Designing a minibinder for the CapF C-terminal domain

The target is a bacterial protein, the capsular polysaccharide assembling protein CapF C-terminal domain-containing protein.

Target sequence: MIKHINSSQNWMTNPIVNLGDQFKDDRGSITSLISLMDPSIGSVVIIESKKGAVRANHYHKKDWHYCYVLSGKIDYYAREVNSNEEPIKTTVCSNQLFYTPSLLEHAMYFPEDCVFLTFGGGSRTQEDYESDLVRVKLI

Starting binder sequence: NNNLSPSDQAELARKKAELRQLIRQAYSLQNQIVNYFMLAQQAQQEGDDEDARLYRSIIAILKAQLESVWDQIEEVEEEIEEIEN

Predicted structure:
């Protein structure tokens, strides 16, 4: 269950979602990641990235993503669209979930080998994906 | 565009500033929508039905405002294209 969030949360500076407490018993544990009704999840993807890789370097006009780090780390960079300022860096560790809204420039650097899941709205076609994406050189 | 008159260059700069402002508004509305959505989910889970309904009504208002801002973004983008072409 997503725990209480601040109604004024700024996803550029504070992208990590508070997951709350795990359920635990003798068999192990359960961590709730996402419970969405609107908007719905249209895709779930697992991504493996090698140390030193860079991903994203873009913003979406309308698409969004939640990302959950299974192993490794992500150096996540975010910046206001069309800004010339230095991006804000947040390091996301394993067992953390973060959110990237639409209309936010972002990029990911992988300081070590990393496996993560993405949960997004999805694009119906490659053309829809490309028309929604604006590439930037953030890092 | 280097071929634009000084008057057209000034108008282009004004339109690009307007576009940046509109994008900031859309971003702010999107963040508010997500935050209220999470509050509505928490309220529903806790059985606070009145709060959940309130948050969802706020979301509906914000979505209408966001749609209006997107319409303005599209209009300004067309105006910029006309000046540059």

All structures and outcomes here are model predictions, untested by experiment.

What happens with arginine in place of Tyr27 in the binder's first helix and phenylalanine in place of Arg56 in its second? Predicted binding is far weaker. Tyr27 hydrogen-bonds to the target's Met12 backbone and rests against Pro101, Leu103 and Leu104, while Arg56 has no lasting contact. The variant cannot be placed reliably on the target. A charge may suit that nonpolar patch poorly, but either swap could be responsible.

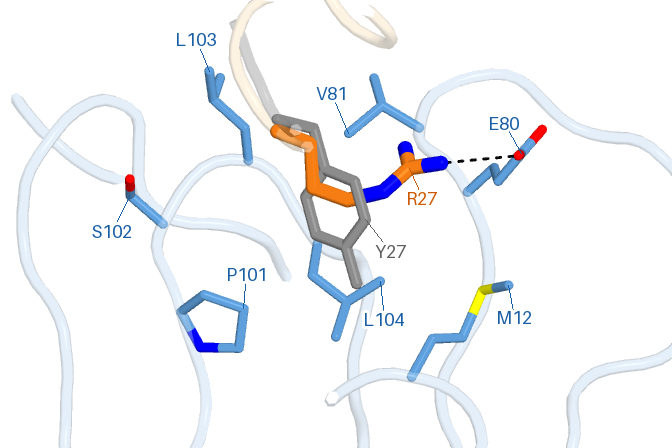
Arginine in place of Tyr27 near Met12, Pro101, Leu103 and Leu104, with the old side chain gray, the new one orange and target residues blue. Here and below, any dashes link polar atoms that lie close in one sampled model; the text counts only contacts that most of the models share.

What about alanine in place of the binder's Tyr27? Predicted binding is about the same, so the starting design remains the running best. Alanine only grazes the target's Leu103, but the binder's Asn31 gains hydrogen bonds to the backbone of target Gln9 and Trp11, which may offset the lost ring.

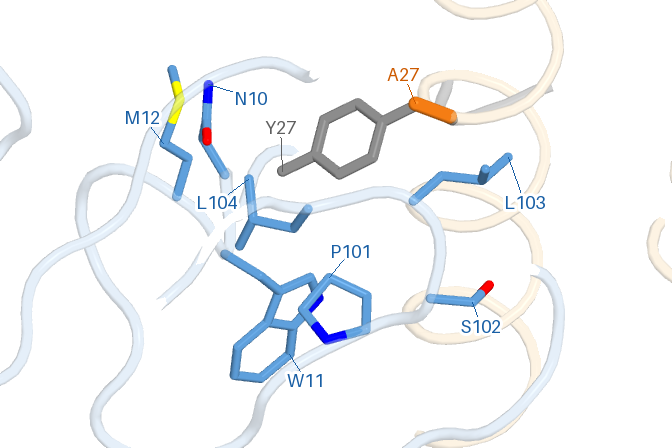
Alanine in place of Tyr27, with target Trp11, Met12, Pro101 and Leu103.

How does tryptophan in place of the binder's Ala26 fare? The predicted effect is neutral, and the swap is dropped. The large ring leans on the target's Leu103, which alanine only brushes, but the binder repositions. It gains contacts with target Glu80, Asn82 and Ser102 while its Tyr27 loses Met12 and Leu104, an apparently even trade.

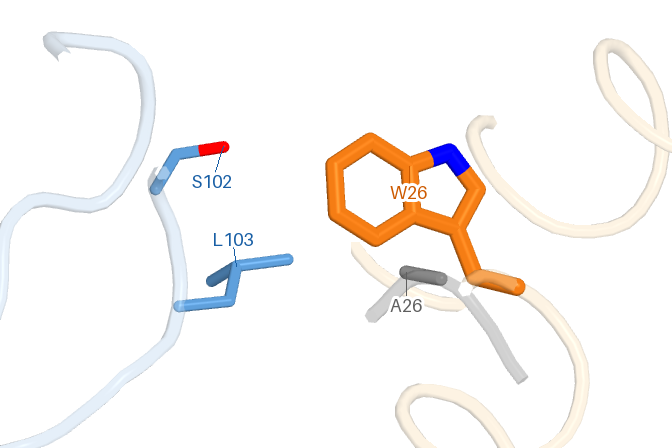
Tryptophan in place of Ala26, beside target Ser102 and Leu103.

And isoleucine in place of the binder's Tyr27? This is a far poorer predicted binder, with no dependable placement on the target. Since alanine is tolerated, losing the ring cannot be the whole cause. Isoleucine branches close to the backbone and may fit badly where a flat ring or a small methyl group can sit.

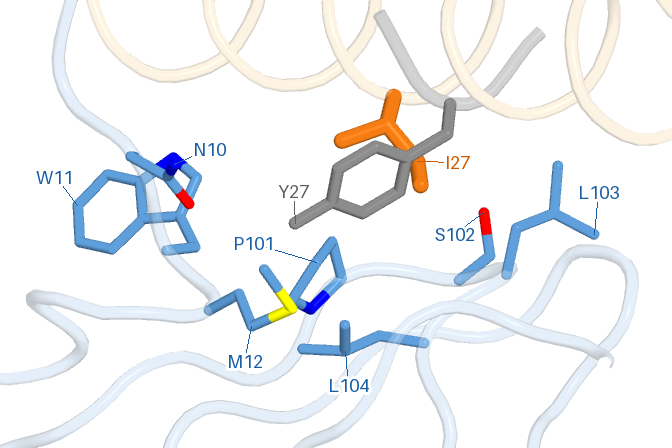
Isoleucine in place of Tyr27, with target Met12, Pro101, Leu103 and Leu104.

What does glutamine in place of Phe37, in the binder's first helix, do? It is predicted to stabilize the complex and gives a new running best. Phenylalanine lies against the target's Leu36 and Asp38. Glutamine gives up Leu36 but hydrogen-bonds to Asp38, and the binder's Gln41 settles against target Ser35. An amide probably suits the charged aspartate better than a nonpolar ring does.

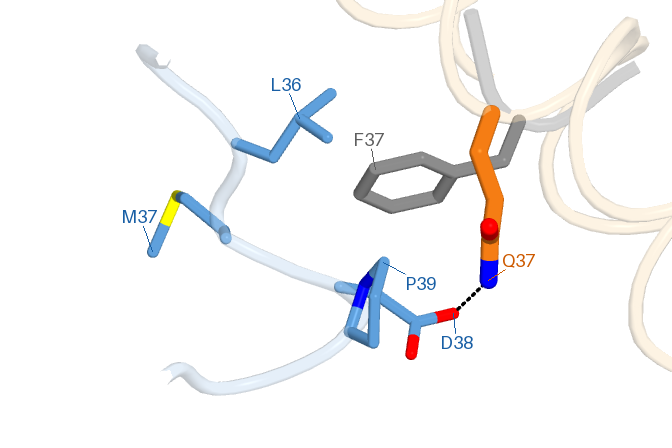
Glutamine in place of Phe37, beside target Leu36 and Asp38.

Does isoleucine in place of the binder's Val34 make a difference? It is predicted to bind worse than the running best. Both side chains touch the target's Trp11 and Tyr99, and the binder's Gln37 even gains a hydrogen bond to the target's Asp38 backbone. The contacts do not explain the loss, though the extra carbon may crowd a snug site.

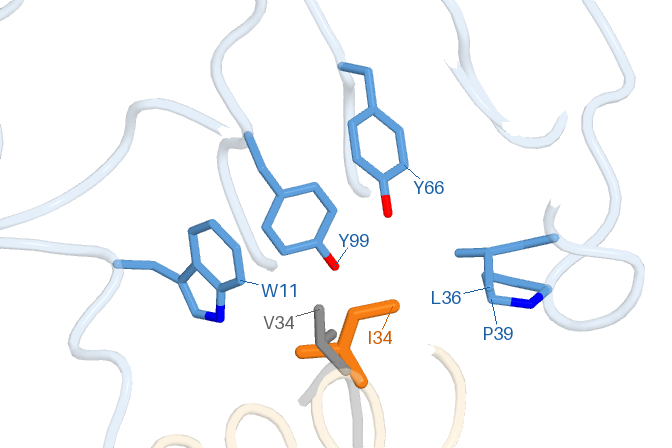
Isoleucine in place of Val34, with target Trp11 and Tyr99.

What follows from phenylalanine in place of Trp70, in the binder's second helix? Predicted binding is essentially unchanged, and tryptophan stays. The smaller ring loses the target's Lys61 but keeps Lys62 and Leu103, suggesting that one ring covers enough of this surface.

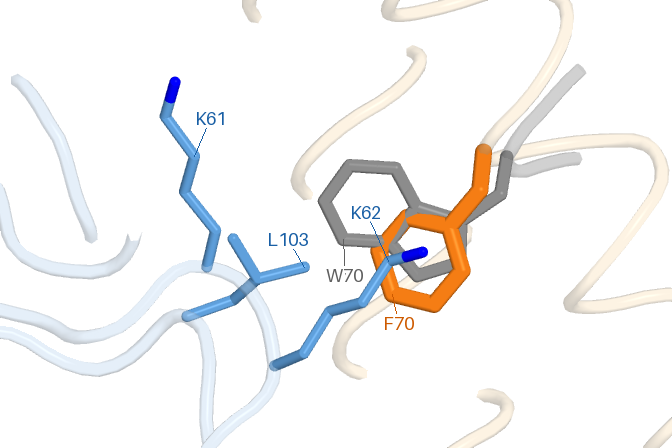
Phenylalanine in place of Trp70, near target Lys61, Lys62 and Leu103.

How does the binder do with phenylalanine in place of Gln41 and proline in place of Leu54? The pair is predicted to destabilize the complex. Gln41 hydrogen-bonds to the target's Ser35 backbone and touches Ser35 and Leu36, whereas phenylalanine only touches Ser35. Position 54 stays clear of the target, but proline tends to disrupt helices, so both swaps are suspects.

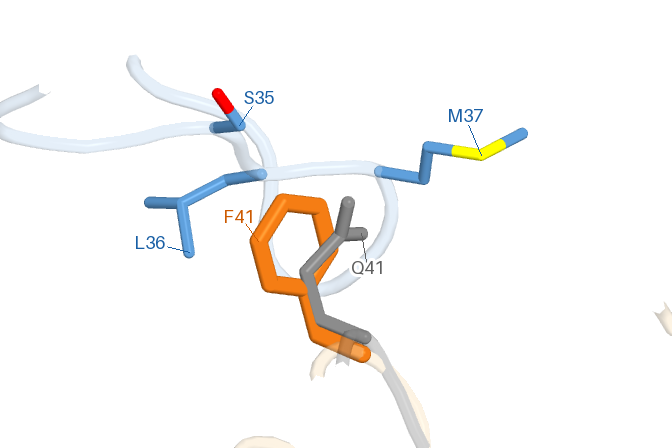
Phenylalanine in place of Gln41, beside target Ser35 and Leu36.

What comes of tryptophan in place of the binder's Asn31? The predicted effect is negative. Asparagine rests on the target's Trp11, while tryptophan spreads over Ser7, Gln9, Asn10 and Trp11 and hydrogen-bonds to the Gln9 backbone. The binder's Asn35 loses its own bond to that backbone, so the ring may be displacing a better partner. A broader contact need not be a better one.

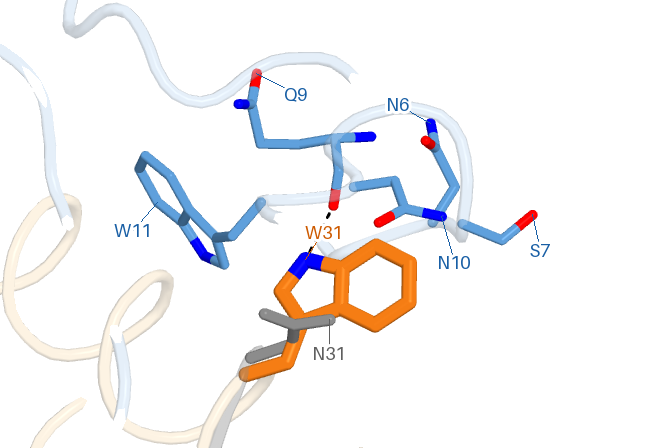
Tryptophan in place of Asn31, with target Ser7, Gln9, Asn10 and Trp11.

What if the binder has arginine in place of Gln41 and glutamate in place of Leu54? Predicted binding is weaker. Arginine keeps glutamine's contacts with the target's Ser35 and Leu36, hydrogen bond included, and position 54 again makes none. The contacts leave this result unexplained, and the round cannot separate the two new charges.

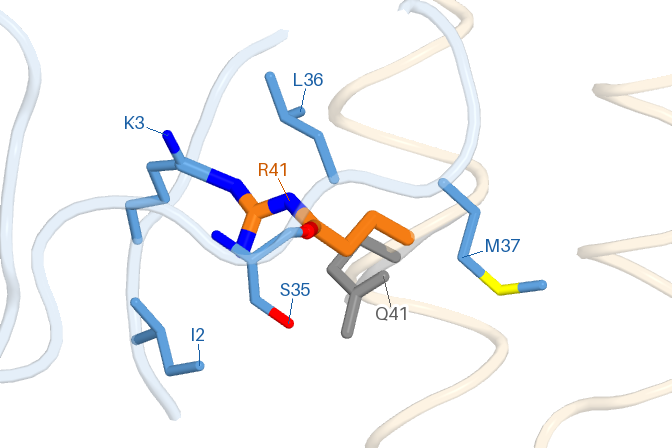
Arginine in place of Gln41, near target Lys3, Ser35 and Leu36.

Where do isoleucine in place of Asn35 and tryptophan in place of Gln37 leave the binder? It is predicted to bind far worse. Isoleucine cannot form Asn35's hydrogen bond to the target's Gln9 backbone, and tryptophan trades the bond to Asp38 for contact with Ser35 and Leu36. The binder's Met38 also loses target Tyr66, and its Gln41 no longer nestles against Ser35 and Leu36. Removing two polar anchors plausibly loosens this stretch, though each swap's share is unknown.

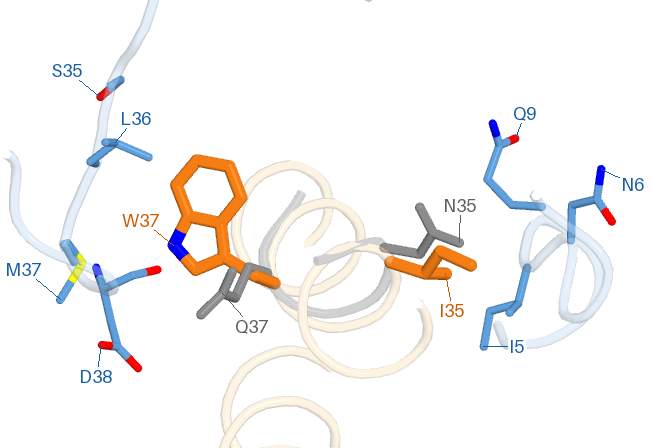
Isoleucine in place of Asn35 and tryptophan in place of Gln37, with target Gln9, Ser35, Leu36 and Asp38.

What about valine in place of Ala26 with aspartate in place of Gln32, both in the binder's first helix? The predicted effect is strongly negative. Valine meets the target's Leu103, and position 32 stays out of contact. The binder moves, and despite new contacts elsewhere its Val34 leaves target Trp11 and Tyr99, a likely cost. Both new residues favor helices less than the old ones, so either could be the cause.

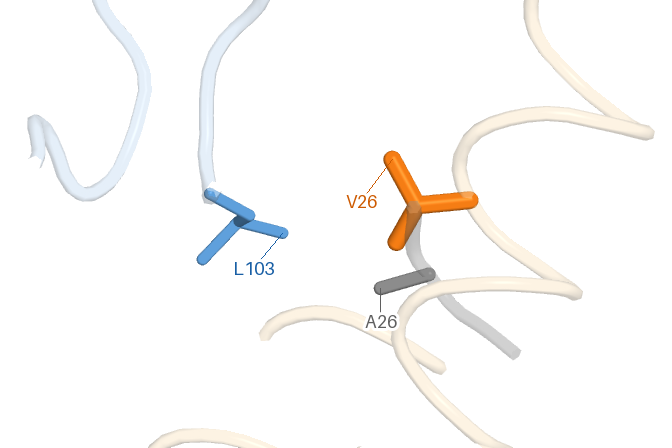
Valine in place of Ala26, beside target Leu103.

How does the binder respond to phenylalanine in place of both Met38 and Trp70? It is a better predicted binder and becomes the running best. Met38 touches the target's Trp11 and Tyr66, and Phe38 adds Val17 and Leu36, apparently filling this hydrophobic pocket more fully. Phe70 again rests on target Lys62 and Leu103. Since that swap alone is neutral, Phe38 probably supplies the gain.

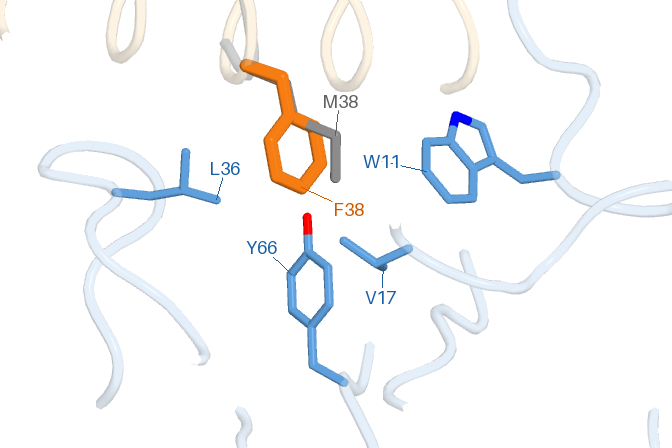
Phenylalanine in place of Met38, among target Trp11, Val17, Leu36 and Tyr66.

What happens with histidine in place of the binder's Ala26 and aspartate in place of its Gln42? Predicted binding is stronger, and both swaps join the running best. Histidine lies against the target's Leu103, while the binder's Phe70 exchanges Leu103 for Lys61. Tryptophan and valine also reach Leu103 without a gain, so that contact alone is no explanation. Position 42 has no persistent partner before or after, although its new charge could act at a distance. Neither swap can be singled out.

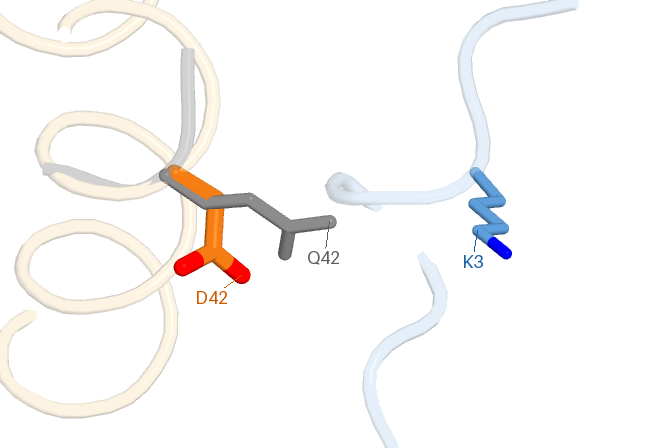
Aspartate in place of Gln42, with target Lys3.

And glutamine in place of Leu19 in the binder's first helix, with valine in place of Lys63 in its second? Together they are predicted to destabilize the complex. Glutamine hydrogen-bonds to the target's Asn82, which leucine only skims, but valine gives up Lys63's salt bridge to target Asp38. The binder's Asn31 and Asn35 also rearrange, losing bonds to the target backbone. The missing salt bridge is a plausible cause, though it is not tested alone.

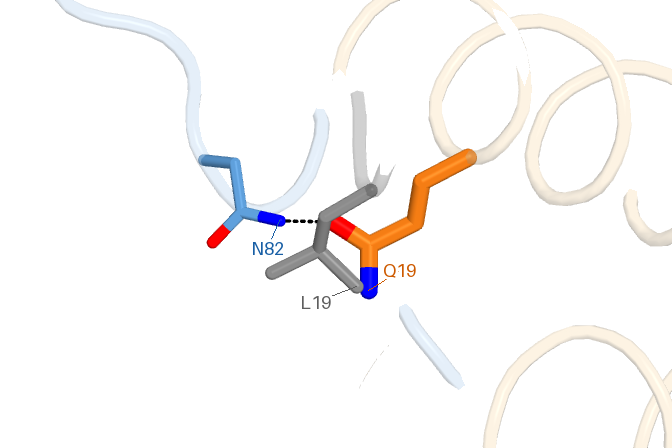
Glutamine in place of Leu19, beside target Asn82.

What does methionine in place of the binder's Ile23 bring? Predicted binding holds about level, so isoleucine stays. Methionine keeps the contact with the target's Val81 and extends to Leu103, suggesting that either nonpolar side chain serves here.

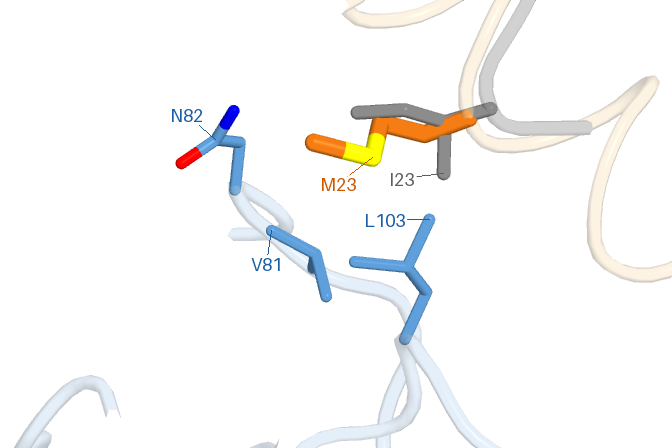
Methionine in place of Ile23, near target Val81 and Leu103.

The best design overall carries His26, Gln37, Phe38, Asp42 and Phe70. It is predicted to bind far better than the starting design, with a confidently modelled interface.

Final binder sequence: NNNLSPSDQAELARKKAELRQLIRQHYSLQNQIVNYQFLAQDAQQEGDDEDARLYRSIIAILKAQLESVFDQIEEVEEEIEEIEN

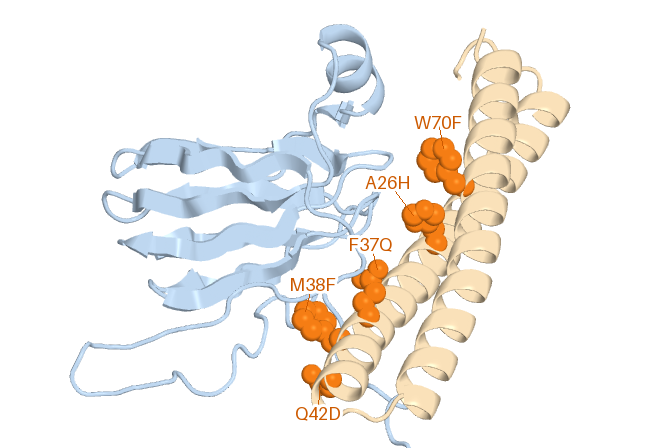
The final complex, with the target pale blue, the binder pale orange and side chains that differ from the start as orange spheres.

The predictions favor a binder whose first helix brings a nonpolar center to the target's Trp11. Phenylalanine at binder position 38 reaches Trp11, Val17, Leu36 and Tyr66, while position 34, against Trp11 and Tyr99, prefers valine to isoleucine.

Around that center, the favored binder side chains are polar: Asn31 and Asn35 for target Gln9 and Trp11, Gln41 for Ser35, and Gln37 with Lys63 for Asp38. The binder's Gln30 also bonds to target Ser102 and its Arg24 pairs with Glu80, though neither is varied. Near the target's Leu103 there is more latitude, with tyrosine or alanine at binder position 27, isoleucine or methionine at 23, and either aromatic tried at 70. His26 and Asp42 are supported only as a pair.

The predictions argue against isoleucine at binder position 27, tryptophan at 31, and nonpolar replacements for the hydrogen-bonding and salt-bridging residues, though much of that last evidence comes from paired swaps. Added contact is no guide in itself, and is best weighed against the interactions it displaces.